Reshaping a minibinder against a DUF59 protein

The starting design was a 70-residue, three-helix minibinder that lay across a DUF59 domain-containing protein from Chloroflexota, mainly by way of its second and third helices. All structures and binding outcomes here were computed, and none has been measured.

Target sequence: MSEQTNTSSPKPNRPEWEARKTHPKLAEQAEKALRTVVDPELGMDVVTLGLIRNLQIFDESANLVMILTTPFCPYGPAILEAARRKVEEALQKPTTIELGEEIWERDMMEEGAAEMLGLW

Starting binder: SKVRKEAYEKIKEYGEEIVESLKEKGEVEKAYNLIQNVLYMLKLALETDDEKKIKRYLKLMKKYKEIYVQ

A model of the two together, with the target as the first chain:
């Protein structure tokens, strides 16, 4: 048995990034930088929205796994590129980005964020 | 490669199916935005030699088709 579930059994709203285990201080720096990247449609940063699904930090590079709230996001490419640049700048490491395969759900947002947007 | 080419074609096909469905519903702005996001996804697929990433993008598009078509 892998979990004590409630009625919806959602994934945790804050995924466990690999970088938090391997490079905790660098992961914290990247998170702060990522919190400056805002989705213009929702007016919230990409970390609060749960769009950053993983960060991997290696000796000479980093890889960011990110999703969008919808395939219809008018600013999708710009948000993704801004996130990549912010991590690259914060870590001083060449950073790649890839799209995750998860479909965004409101339960991925940080606690309290959905109430702030009136999405509950 | 041949795998990358086939994946690109399939990603395009899923995108076109979703766009057609959106146009039938009169959701032209969503169709435009989807096209822009699919083009970006194709760009990312071209930039990687990692077959796993390409397959993930294909899975994502298949999920979008299942959600938004019909």
């Amino acid at each position: 048995m892998s979990e004590q579930t409630n009625t919806s059994s959602p994934k945790p709203n804050r995924p466990e990034w690999e970088a938090r285990k391997t490079h905790p201080k660098l992961a914290e720096q990247a998170e702060k930088a990522l919190r400056t990247v805002v989705d213009p449609e929702l007016g919230m940063d990409v970390v609060t929205l749960g769009l950053i699904r993983n960060l991997q930090i290696f000796d000479e590079s980093a890889n960011l796994v990110m999703i969008l709230t919808t395939p219809f996001c008018p600013y999708g490419p710009a948000i993704l590129e801004a996130a990549r640049r912010k991590v690259e700048e914060a870590l001083q490491k060449p950073t790649t980005i890839e799209l995750g395969e998860e479909i965004w759900e409101r339960d991925m947002m940080e606690e309290g964020a959905a109430e702030m947007l009136g999405l509950w | 490669s041949k795998v990358r080419k086939e994946a690109y074609e399939k990603i395009k096909e899923y995108g076109e199916e979703i766009v057609e469905s959106l146009k039938e519903k009169g959701e032209v702005e969503k169709a435009y935005n989807l096209i822009q996001n699919v083009l970006y996804m194709l760009k990312l697929a071209l930039e990687t030699d990692d077959e796993k990433k390409i397959k993930r993008y294909l899975k994502l598009m298949k999920k979008y088709k299942e959600i938004y078509v019909q």

At one end, binder residues Leu22, Lys30, Asn33, Leu34 and Tyr68 surrounded Phe72 in a target loop, while binder Asn33 and Asn37 hydrogen-bonded to that loop's backbone. Binder Tyr40 rested on a short target helix, and Met41 and Leu44 met target Leu99. The binder's third helix ran along target Glu98 through Ile103. Each step below changed binder residues in the incumbent, the best design up to that point.

With Tyr40 to Lys and Tyr68 to Leu, predicted binding weakened sharply, and the binder could not be placed reliably. Tyr40 had covered target Pro77 and Leu80, and Tyr68 had touched target Pro71 and Phe72. Aromatic rings sit well against proline, so either loss may have mattered.

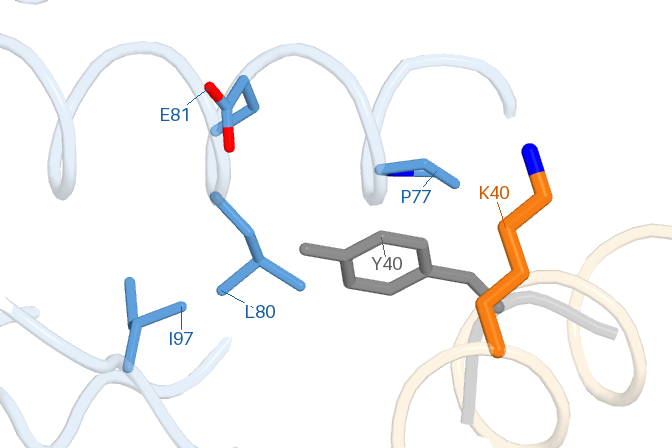
Tyr40 to Lys beside target Pro77, Leu80, Glu81 and Ile97, with the old side chain gray, the new one orange and target residues blue. These views use one predicted model apiece and draw its polar contacts as dashes; a bond that most other predictions lack is treated as absent in the text.

The modeled complex suggested that Ile18 to Leu, Lys30 to Trp and Tyr64 to Phe together loosened binding greatly, leaving its geometry uncertain. Ile18 had grazed target Phe72, Lys30 had lain against it, and Tyr64 had met target Pro71 and Ile103. A bulky tryptophan may have crowded Phe72, but the changes could not be separated.

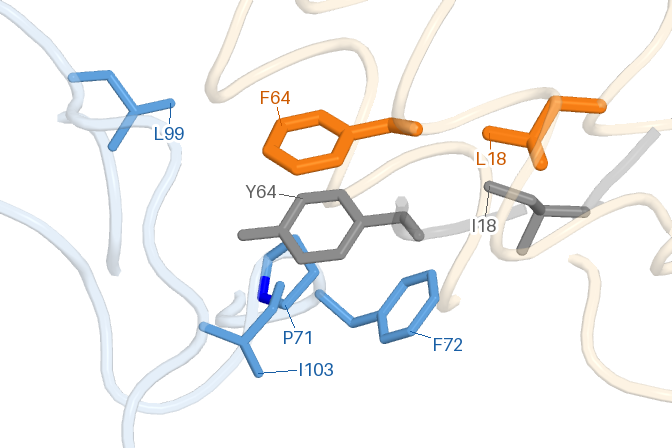
Tyr64 to Phe and Ile18 to Leu, with target Pro71, Phe72, Leu99 and Ile103.

Following Lys59 to Arg, predicted binding was enhanced, and this variant became the incumbent. Both residues formed a salt bridge from the third helix to target Glu101, but now binder Lys63 formed one too, and binder Asn33 reached target Cys73. Arginine's broad, charged tip may have held the glutamate where Lys63 could share it.

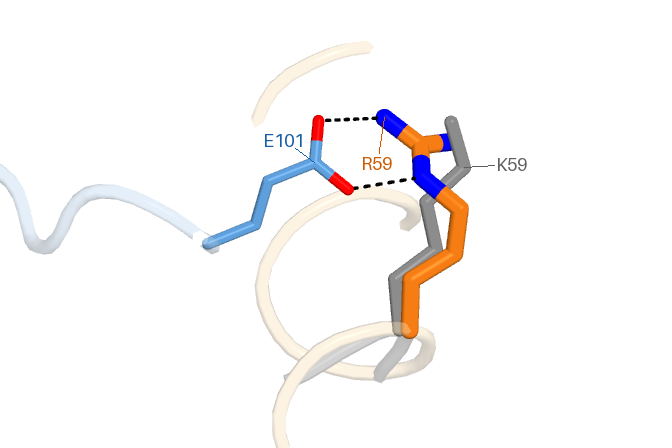
Lys59 to Arg beside target Glu101.

When Lys53 to Arg and Met61 to Leu came in, the prediction was much looser binding. Arg53 kept the salt bridge to target Glu98 and added a hydrogen bond to target Asn63, but the contacts just gained by binder Asn33 and Lys63 vanished. Position 61 had no lasting target contact in either form, so any effect there was probably indirect.

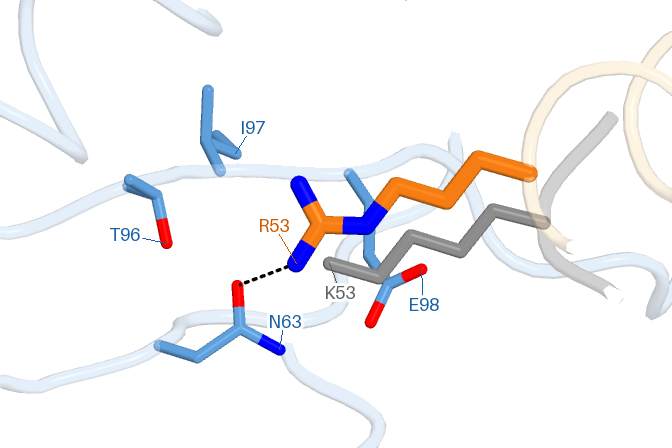
Lys53 to Arg among target Asn63, Thr96, Ile97 and Glu98.

Together, Arg56 to Pro, Lys63 to Ala and Tyr64 to Ser pushed predicted binding far downward, with no dependable placement. These changes removed the side chains that had paired with target Glu98 and Glu101 and leaned on target Pro71 and Ile103. Proline, lacking a backbone amide hydrogen, may also have disrupted the third helix.

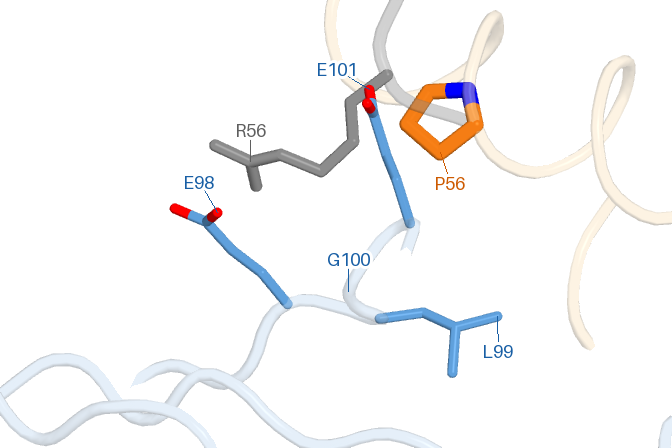
Arg56 to Pro near target Glu98, Leu99, Gly100 and Glu101.

The Leu22 to Val variant was one to drop, predicted to bind far worse. Leucine had reached from the first helix to target Phe72, and the shorter valine made no consistent contact. Binder Asn37 and Met41 picked up contacts elsewhere, while Lys63 lost its salt bridge. This single change suggested that enclosing Phe72 depended on leucine's reach.

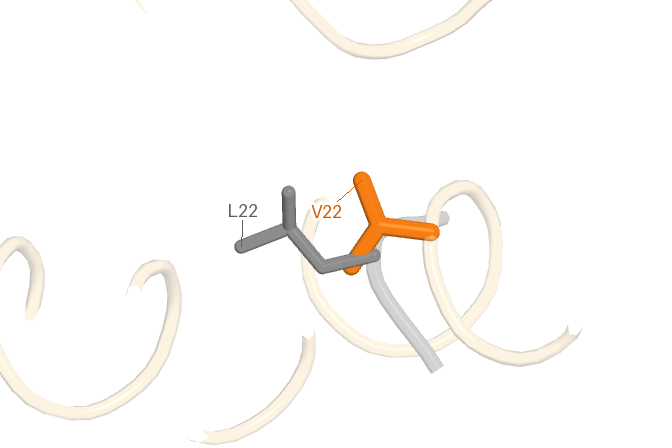
Leu22 to Val, with the old binder laid onto the new pose and no target residue close enough to be drawn.

With Leu42 to Ala and Arg59 to Lys, computed binding fell steeply. The restored lysine did not hold target Glu101, and binder Lys63 lost its salt bridge there as well. Leu42 had no regular target contact, but the drop seemed larger than reversing the earlier gain would explain, so it may have supported the binder's fold.

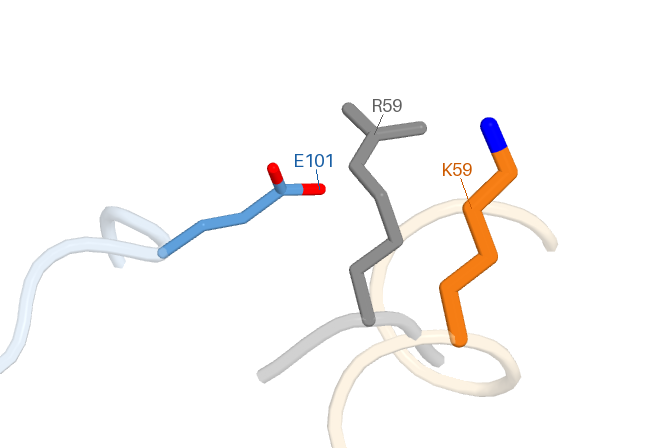
Arg59 to Lys beside target Glu101.

Modeling suggested that Asn37 to Ile, Tyr57 to His and Tyr64 to Phe loosened binding. His57 kept a hydrogen bond to the backbone of target Leu99, and Phe64 still met target Pro71 and Ile103. Ile37 touched target Leu68, Gly76 and Pro77 but could not replace asparagine's hydrogen bonds to the backbone of target Pro71 and Cys73. Leaving those polar groups unpartnered was a plausible cost.

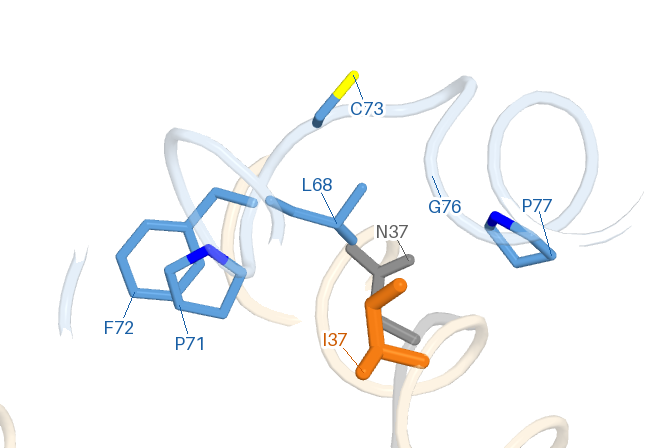
Asn37 to Ile among target Leu68, Pro71, Phe72, Cys73, Gly76 and Pro77.

Following Lys30 to Val, Leu44 to Glu and Arg59 to Met, predicted binding was greatly reduced, and the arrangement of the complex became unclear. Valine shortened a side chain that had flanked target Phe72, glutamate put a charge where leucine had met target Leu99, and methionine could not form a salt bridge with target Glu101. Any of these could have hurt.

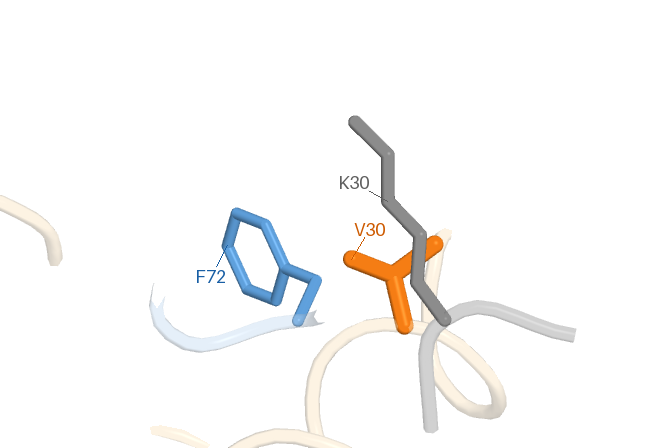
Lys30 to Val beside target Phe72.

Introducing Glu20 to Lys, Gln36 to Gly and Lys53 to Arg gave roughly steady predicted binding, so the incumbent stayed. Position 20 remained off the interface, position 36 only brushed target Pro77, and Arg53 preserved the salt bridge to target Glu98. Since arginine was tolerated here, Met61 to Leu became the likelier cause of the earlier drop in which both featured.

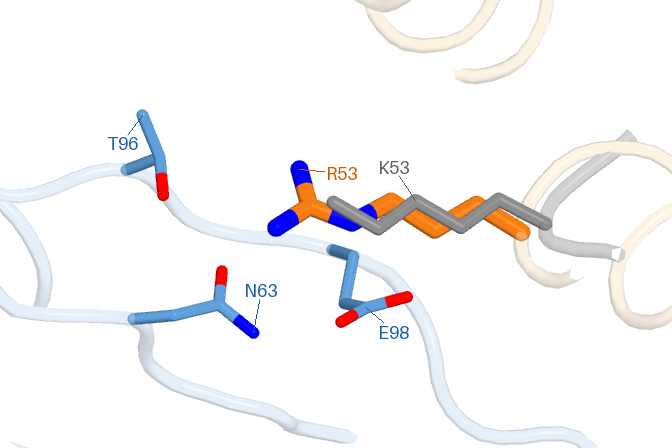
Lys53 to Arg near target Asn63, Thr96 and Glu98.

Tyr64 to Lys and Tyr68 to Lys drove computed binding sharply downward, and no trustworthy complex emerged. Both rings had bordered target Pro71, with Tyr64 also on target Ile103 and Tyr68 on target Phe72. Flexible, charged lysines were probably poor substitutes on this nonpolar patch.

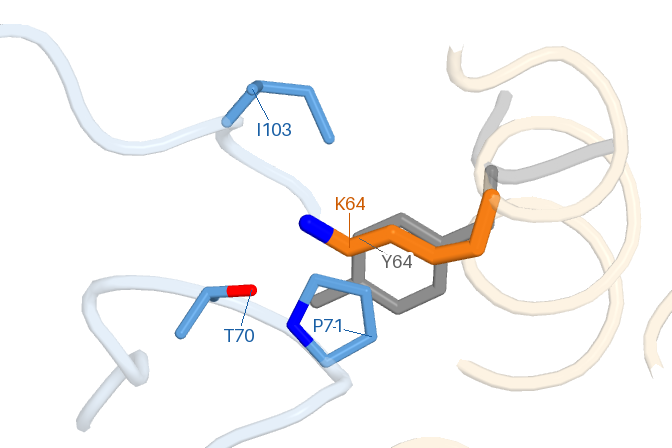
Tyr64 to Lys near target Thr70, Pro71 and Ile103, with the variant laid onto the earlier design's pose.

The variant with Tyr40 to Phe and Leu60 to Val was set aside, with weaker predicted binding. Phe40 still covered target Pro77 and Leu80, and Val60 still touched target Glu101, though binder Lys63 lost its salt bridge and Asn33 its contact with target Cys73. The contacts did not reveal whether the missing hydroxyl or the shorter side chain was responsible.

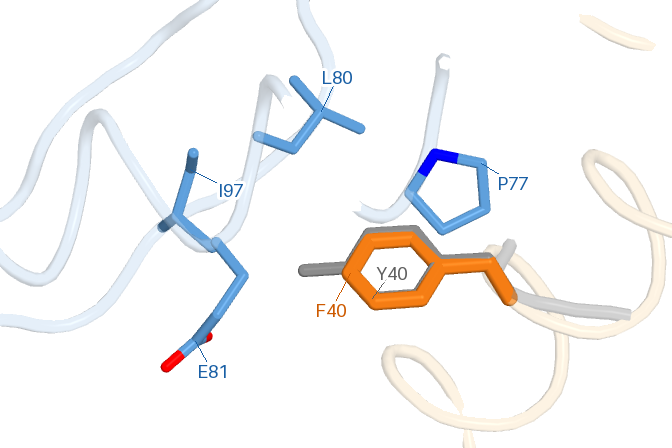
Tyr40 to Phe beside target Pro77, Leu80, Glu81 and Ile97.

With Lys30 to Val, Leu34 to Val and Lys63 to His, predicted binding weakened drastically, and the binder's position was unresolved. Lys30 and Leu34 had both lined target Phe72, so the shorter valines may have opened that enclosure. Histidine, shorter than lysine and mostly neutral, was also less suited to pairing with target Glu101.

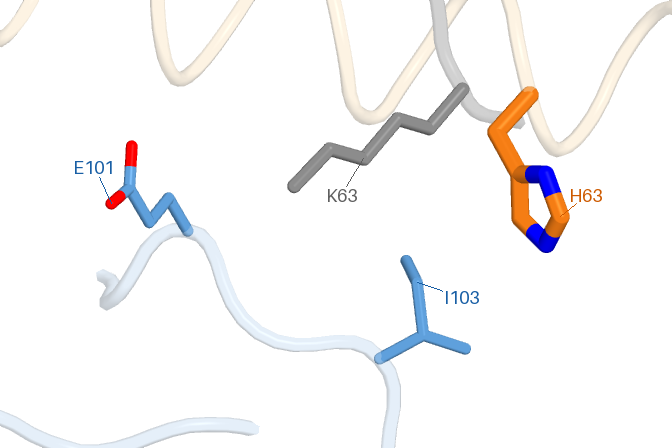
Lys63 to His near target Glu101 and Ile103.

The model suggested that Met41 to Ile and Tyr64 to Trp tightened binding, and both were carried forward. Ile41 kept methionine's contact with target Leu99. Trp64 stayed on target Pro71 but gave up target Ile103, while binder Asn37 gained a contact with target Leu68. A broader ring on the proline or a more rigid neighbor for Leu99 could have helped, but neither was tested alone.

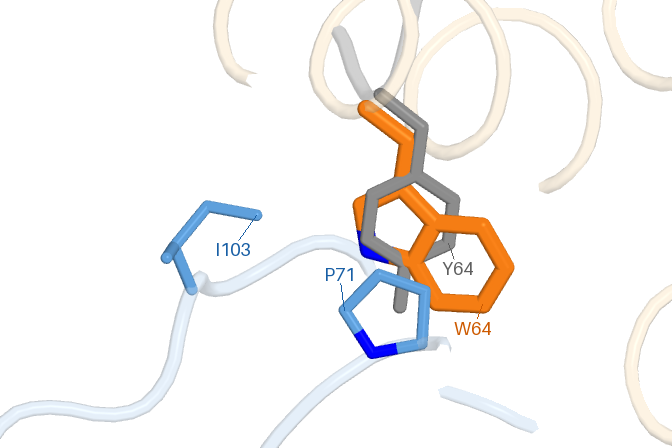
Tyr64 to Trp beside target Pro71 and Ile103.

Following Arg59 to Tyr, predicted binding was reduced. The ring still touched target Glu101 but could not form a salt bridge. Binder Lys63 lost its own bridge to that glutamate, and binder Arg56 slipped off target Gly100. Contact alone seemed insufficient at position 59, where a positive charge suited the target better.

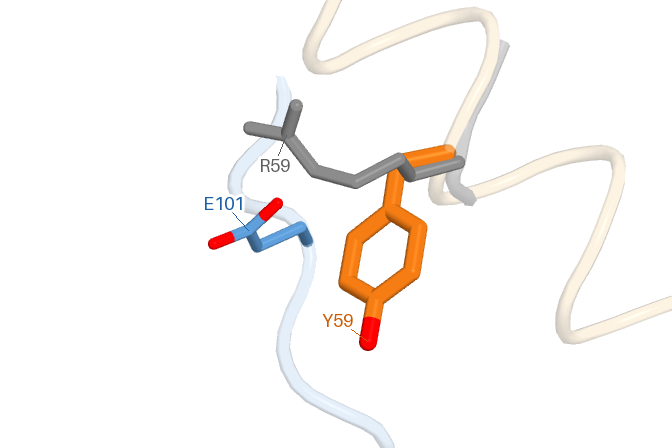
Arg59 to Tyr beside target Glu101.

When Ala45 to Val, Tyr57 to Ser and Val69 to Ala were introduced, the prediction was tighter binding, making this the incumbent. None of the new residues touched the target consistently. Tyr57 and binder Leu44 both lost contact with target Leu99, which binder Tyr40 now reached. Binder Lys53 traded its salt bridge with target Glu98 for hydrogen bonding to target Asn63. Removing the large ring may have let the helices settle differently, though the contacts did not clearly explain the gain.

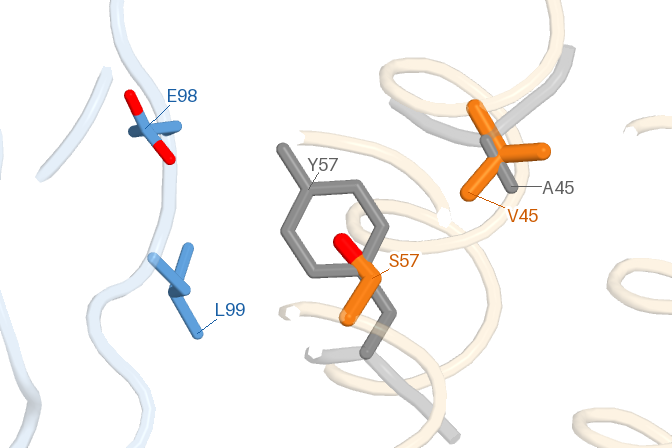
Tyr57 to Ser and Ala45 to Val, with target Glu98 and Leu99.

That design was the best overall, with a confidently modeled interface and far better predicted binding than the start. It carried Ile41, Val45, Ser57, Arg59, Trp64 and Ala69.

Final binder: SKVRKEAYEKIKEYGEEIVESLKEKGEVEKAYNLIQNVLYILKLVLETDDEKKIKRSLRLMKKWKEIYAQ

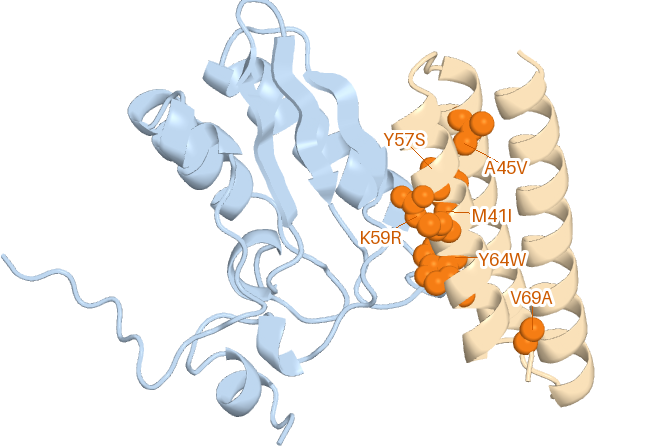
The whole final complex, with the target pale blue, the binder pale orange and side chains that differ from the start as orange spheres.

The predictions favored a binder that enclosed target Pro71 and Phe72 with long side chains and rings: Leu22, Lys30, Leu34, Trp64 and Tyr68. Binder Asn33 and Asn37 supplied hydrogen bonds to that loop's backbone. Binder Tyr40 covered target Pro77 and Leu80 and joined Ile41 and Leu60 on target Leu99, while binder Ile67 met target Ile103. Along the target's acidic stretch, the predictions favored positive charge, with binder Arg56 at Glu98 and binder Arg59 and Lys63 at Glu101.

The clearest things to avoid, each tested alone, were shortening binder Leu22 and replacing binder Arg59 with an uncharged ring. Combined changes also argued, less directly, against putting charges in place of the binder's nonpolar contacts, removing Asn37's hydrogen bonds, placing proline within a helix, or assuming that residues off the interface were free to change.